# Editing a nanobody against Mini-ribonuclease 3

The target is Mini-ribonuclease 3 from Lactobacillaceae, and the sequence used here may cover just one domain of it. The site of interest is mostly helical, with a few loop residues, and mixes hydrophobic, polar and charged side chains.

Target sequence: MHNLQYEQMNGLSLAYIGDAIYELEVRQHLLSLGITKVNALQKQSKFYVSAKAHAALFNHMTTDNILTEQELVYFKRGRNAKSHTKAKNTDVVTYRISTGVEALFGYLYLSEQHERISQLMRWIFEQVETGRTSE

The binder is a nanobody (VHH) of 119 residues, numbered sequentially along the chain rather than by an antibody scheme.

Starting sequence: QLQLVESGGGLVQPGGSLRLSCEASGSISSIAAMAWYRQAPGKQRELVAWISSLGDTYYADSVKGRFTISRDNAKNTVYLQMNSLRPEDTAIYYCAALDVSDDSPKKHWGKGTPVTVSS

All structures and binding outcomes here are computed predictions, not measurements. Each step edits the parent, the best binder so far. The first parent is the starting design, which has no reliable placement on the target.

## Step 1: A to P at position 33

A to P at position 33, in CDR1, is expected to hurt. Neither version docks convincingly, so contacts cannot explain the result. The parent keeps A33.

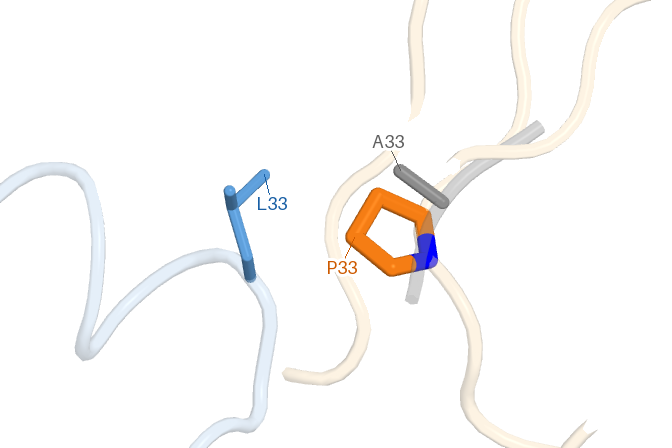
A to P at binder position 33, with the old side chain in gray, the new one in orange and target L33 in blue. These views use one predicted model apiece and draw its polar contacts as dashes; the description keeps to bonds found in a majority of the models.

## Step 2: D to H at position 56

D to H at position 56, in CDR2, is inferior to the parent by the score. A negative charge gives way to an imidazole ring, but the binder's placement stays uncertain. The edit is dropped.

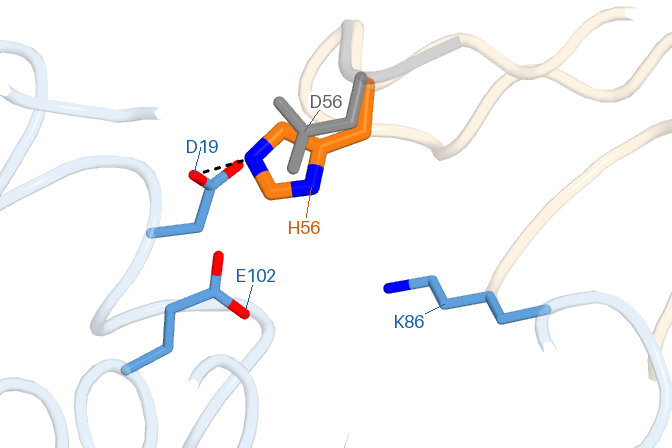
D to H at position 56 with target D19, K86 and E102, the old binder laid onto the new pose.

## Step 3: S to N at position 52, V to S at 100, K to G at 107

S to N at position 52 in CDR2, with V to S at 100 and K to G at 107 in CDR3, gives a predicted loss. There are no dependable contacts to read, and the three effects cannot be separated. The parent stands.

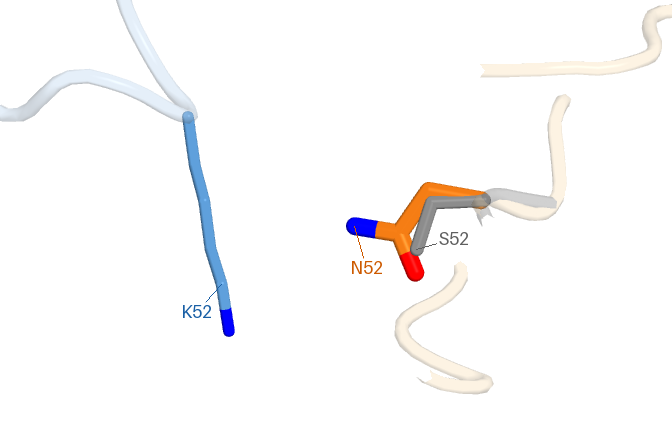
S to N at binder position 52 with the target's K52, the old binder overlaid on the new pose.

## Step 4: V to L at position 100, D to Y at 103, P to Q at 105

Three CDR3 edits, V to L at position 100, D to Y at 103 and P to Q at 105, are together expected to hurt. Each side chain grows, yet no clear interface forms. None is kept.

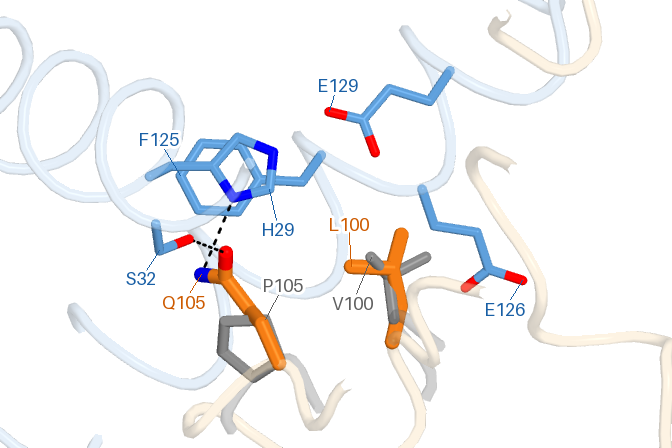
P to Q at position 105 and V to L at 100 with target H29, S32, F125, E126 and E129, the old binder superimposed on the new pose.

## Step 5: L to H at position 54, D to Y at 103, K to R at 107

A predicted loss follows L to H at position 54 in CDR2, combined with D to Y at 103 and K to R at 107 in CDR3. The complex is too uncertain to suggest a cause, and the parent is unchanged.

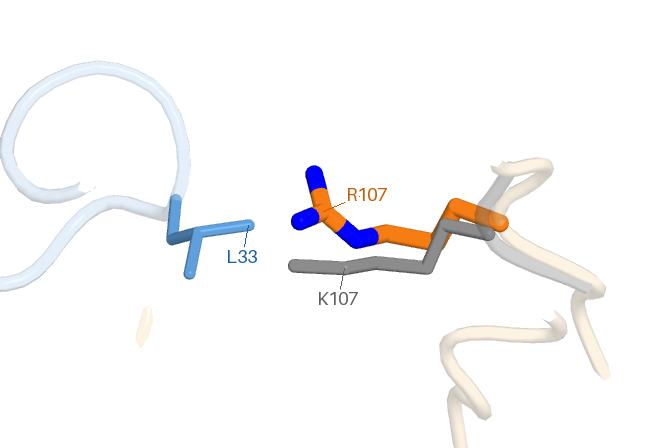
K to R at position 107 with target L33, the old binder laid onto the new pose.

## Step 6: S to F at position 52

With S to F at position 52, the design is inferior by the score. An aromatic ring alone at this CDR2 position does not settle the binder on the target. S52 stays.

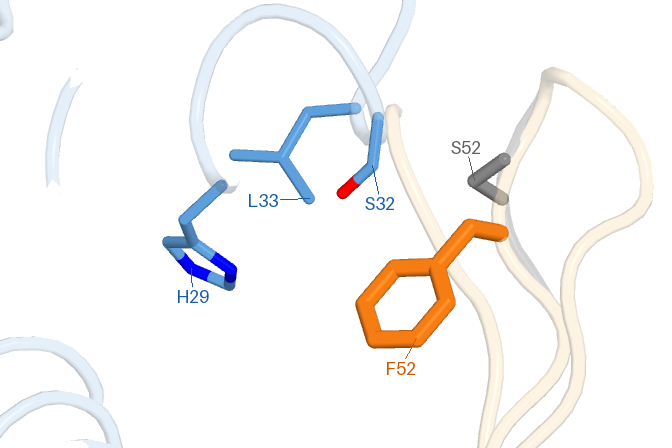
S to F at position 52 with target H29, S32 and L33.

## Step 7: D to N at position 102

D to N at position 102, in CDR3, leaves the prediction about level. The neutral amide grazes target K43 and Q44, apparently too lightly to matter. The parent retains D102.

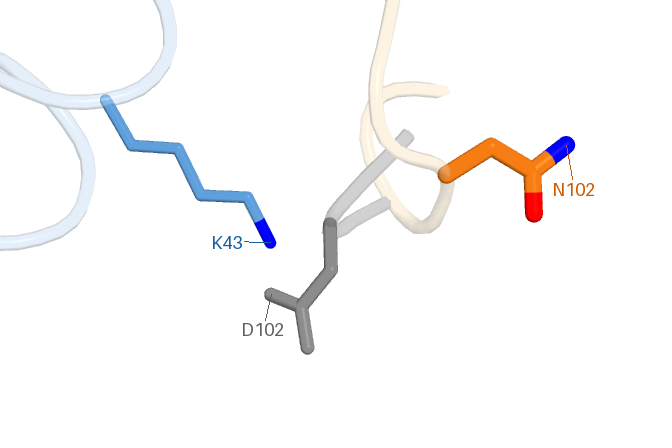
D to N at position 102 with target K43.

## Step 8: P to V at position 105

P to V at position 105 is expected to hurt. Removing proline may loosen CDR3, though no trustworthy interface is available to check that idea. The edit is discarded.

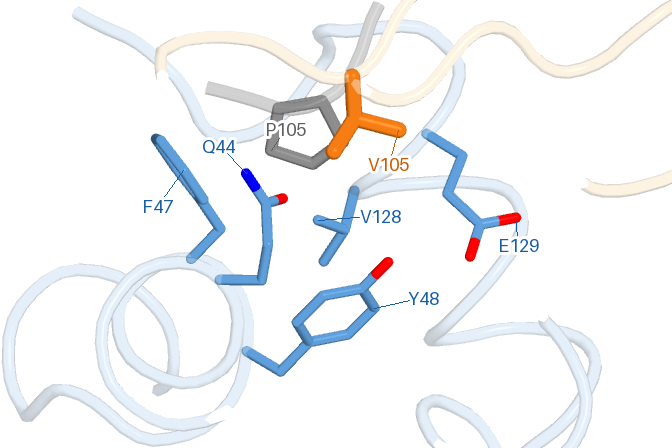
P to V at position 105 with target Q44, F47, Y48, V128 and E129.

## Step 9: A to V at position 33, S to Y at 53

Pairing A to V at position 33 with S to Y at 53 brings a predicted loss. The added bulk in CDR1 and CDR2 leaves the placement unresolved and the result unexplained. The starting design remains the parent.

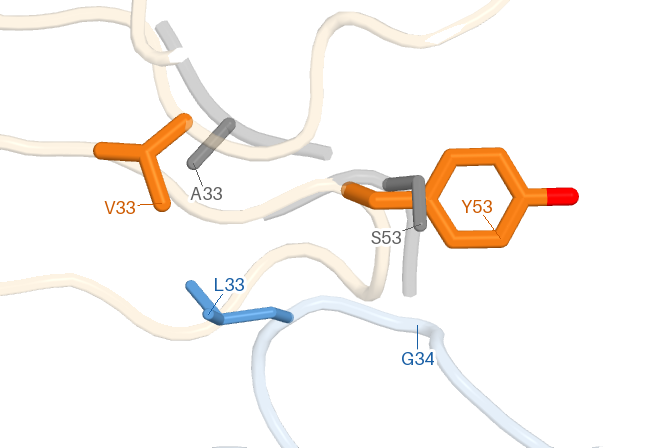
S to Y at position 53 and A to V at 33 with target L33 and G34.

## Step 10: S to Y at position 52

S to Y at position 52 produces a large predicted gain. The binder now takes a defined position, with its Y52 lying against target H29, S32 and L33 and hydrogen bonding to H29.

Step 6 makes a useful comparison, since phenylalanine sits in the same background and lacks only the hydroxyl. Serine has a hydroxyl but little reach or packing surface. The likely inference is that this patch of helix favors both features together: a ring to cover it and a polar tip to meet the histidine. This variant becomes the parent.

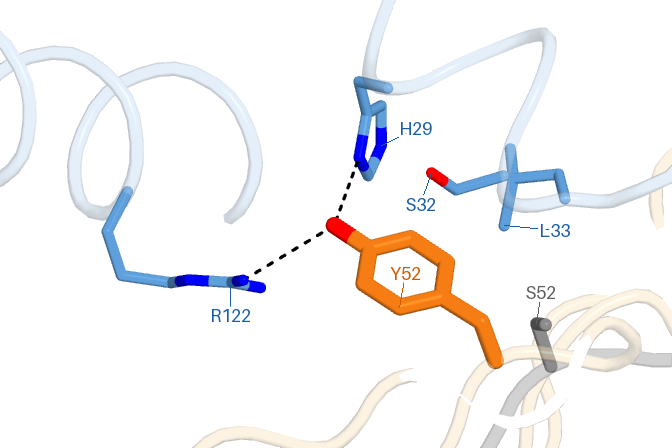
S to Y at position 52 with target H29, S32, L33 and R122.

## Step 11: Y to H at position 52, L to N at 98

Y to H at position 52, with L to N at 98 in CDR3, is far inferior by the score. In the parent, Y52 holds the patch around target H29, while binder L98 rests against target L33 and E129. The variant loses its defined placement altogether.

Histidine may be too short to reproduce the tyrosine's bond, and polar asparagine is a poor partner for a leucine. Either or both could be responsible. The parent keeps Y52 and L98.

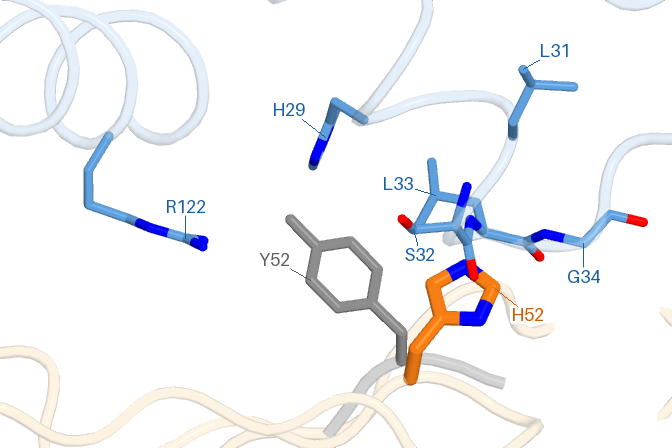
Y to H at position 52 with target H29, L31, S32, L33, G34 and R122, the variant laid onto the parent's pose.

## Step 12: A to G at position 32, S to W at 53, S to T at 104

A to G at position 32, S to W at 53 and S to T at 104, one in each CDR, are together expected to help. Binder A32 sits against target L33, whereas G32 only brushes target S32 and L33. Binder S53 hydrogen bonds to the backbone of target L33, and W53 trades that bond for glancing contact with target S32, L33 and G34. Position 104 meets target F47 either way.

Elsewhere, binder W50 gains contact with target R122. The edited residues' own contacts do not explain the gain, so a small shift in how the binder sits may contribute. All three edits pass into the new parent.

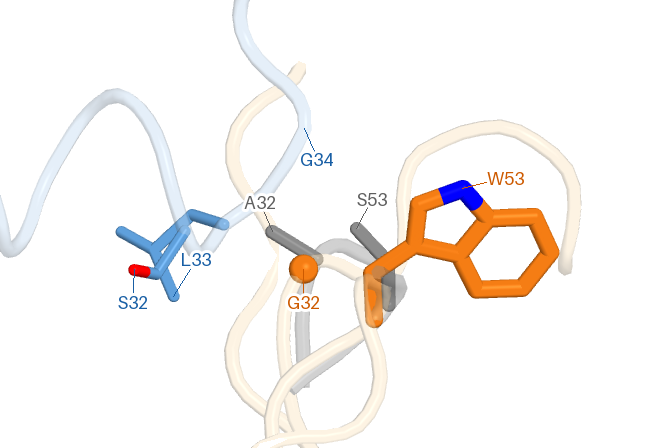
S to W at position 53 and A to G at 32 with target S32, L33 and G34.

## Step 13: T to S at position 104, K to L at 107

T to S at position 104 and K to L at 107, both in CDR3, give a design that is superior by the score. The restored serine still touches target F47. Binder K107 forms a salt bridge with target E126 and lies along target E129 and T130. L107 keeps the contact with E129 and adds a hydrogen bond between their backbones.

Binder Y37 loses its hydrogen bond to target E126, and binder W50 leaves target R122. Close main-chain pairing may outweigh these losses, as exposed salt bridges often contribute little, but neither edit is tested alone. Both are carried forward.

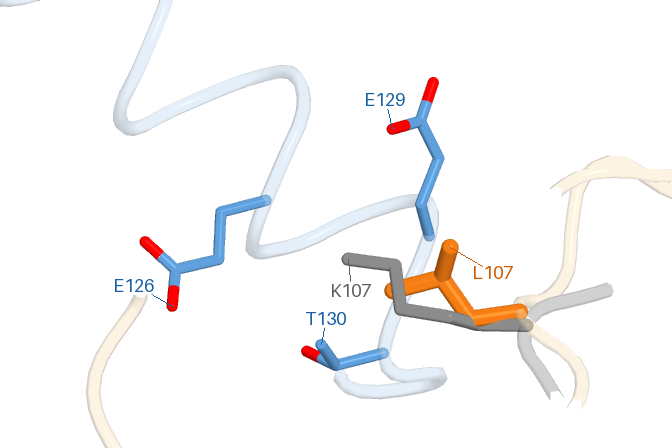
K to L at position 107 with target E126, E129 and T130.

## Step 14: W to A at position 53, L to A at 54, P to Q at 105

W to A at position 53, L to A at 54 and P to Q at 105 amount to a predicted loss. Both shortened CDR2 residues lose touch with target G34, although position 54 keeps its backbone hydrogen bond to target S32. In CDR3, Q105 preserves proline's contacts with target F47 and Y48, reaches target Q44 and hydrogen bonds to Y48. Binder S104, however, comes away from F47.

The extra bond plausibly fails to repay thinner packing and a more flexible loop. The parent stands.

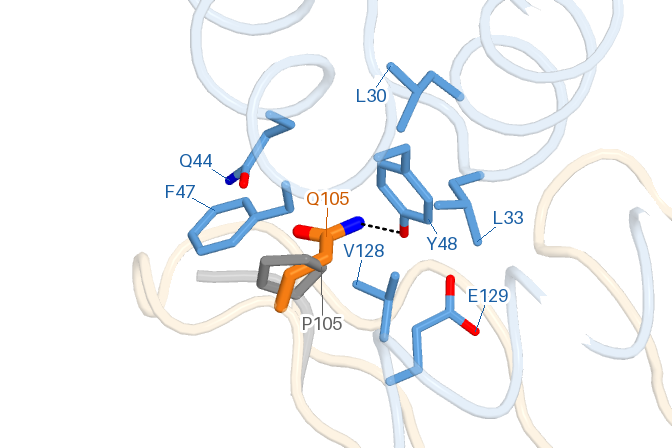
P to Q at position 105 with target residues including Q44, F47 and Y48.

## Step 15: Y to E at position 58, V to T at 100

Y to E at position 58 in CDR2 and V to T at 100 in CDR3 are jointly expected to hurt. Binder Y58 lies against target R122, and E58 replaces that packing with a salt bridge, while binder W50 regains contact with the same arginine. T100 meets target L33 and I35 as valine does, but brings a hydroxyl to those hydrophobic side chains.

The cost of stripping water from the new polar groups, or the loss of the ring, may explain the result. Neither edit is kept.

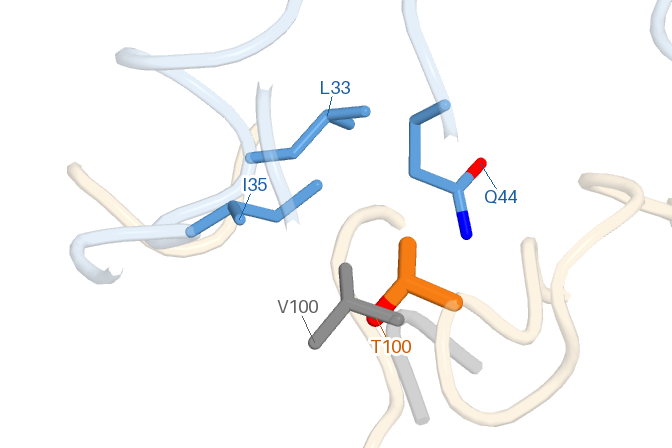
V to T at position 100 with target L33, I35 and Q44.

## The resulting design and what the target favors

The best design overall comes from step 13. It is far superior to the start by the score, and its interface is predicted with confidence. It carries A to G at position 32, S to Y at 52, S to W at 53 and K to L at 107.

Final sequence: QLQLVESGGGLVQPGGSLRLSCEASGSISSIGAMAWYRQAPGKQRELVAWIYWLGDTYYADSVKGRFTISRDNAKNTVYLQMNSLRPEDTAIYYCAALDVSDDSPKLHWGKGTPVTVSS

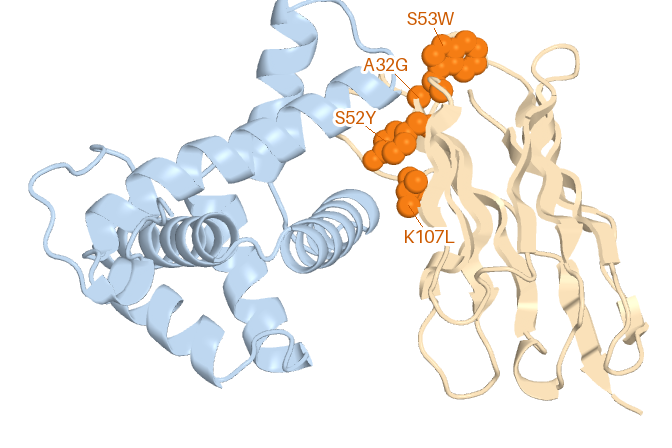
The whole final complex, with the target in pale blue, the binder in pale orange and side chains that differ from the start as orange spheres.

Above all, the predictions favor tyrosine at binder position 52, covering target H29, S32 and L33 and hydrogen bonding to H29. It is the only gain traced to a single edit. Nearby, binder L54 pairs with the backbone of target S32 and reaches G34, while binder Y58 offers a ring to target R122.

In CDR3, the favored pattern is hydrophobic: binder L98 and V100 surround target L33, reaching E129 and I35 respectively. Compact binder S104 and P105 meet target F47, with the proline also touching Y48. Hydrogen bonds involving backbone link binder D102 to target Q44 and binder L107 to target E129. The binder's G32, W53 and L107 are supported only as parts of combined edits.

The predictions argue against serine or phenylalanine at position 52. With less certainty about each position, they also disfavor trimming 53 and 54 to alanine, replacing P105, placing an acid at 58, or making 98 and 100 polar. At this site, an added salt bridge or side-chain hydrogen bond is no guarantee of a predicted gain when packing is lost along with it.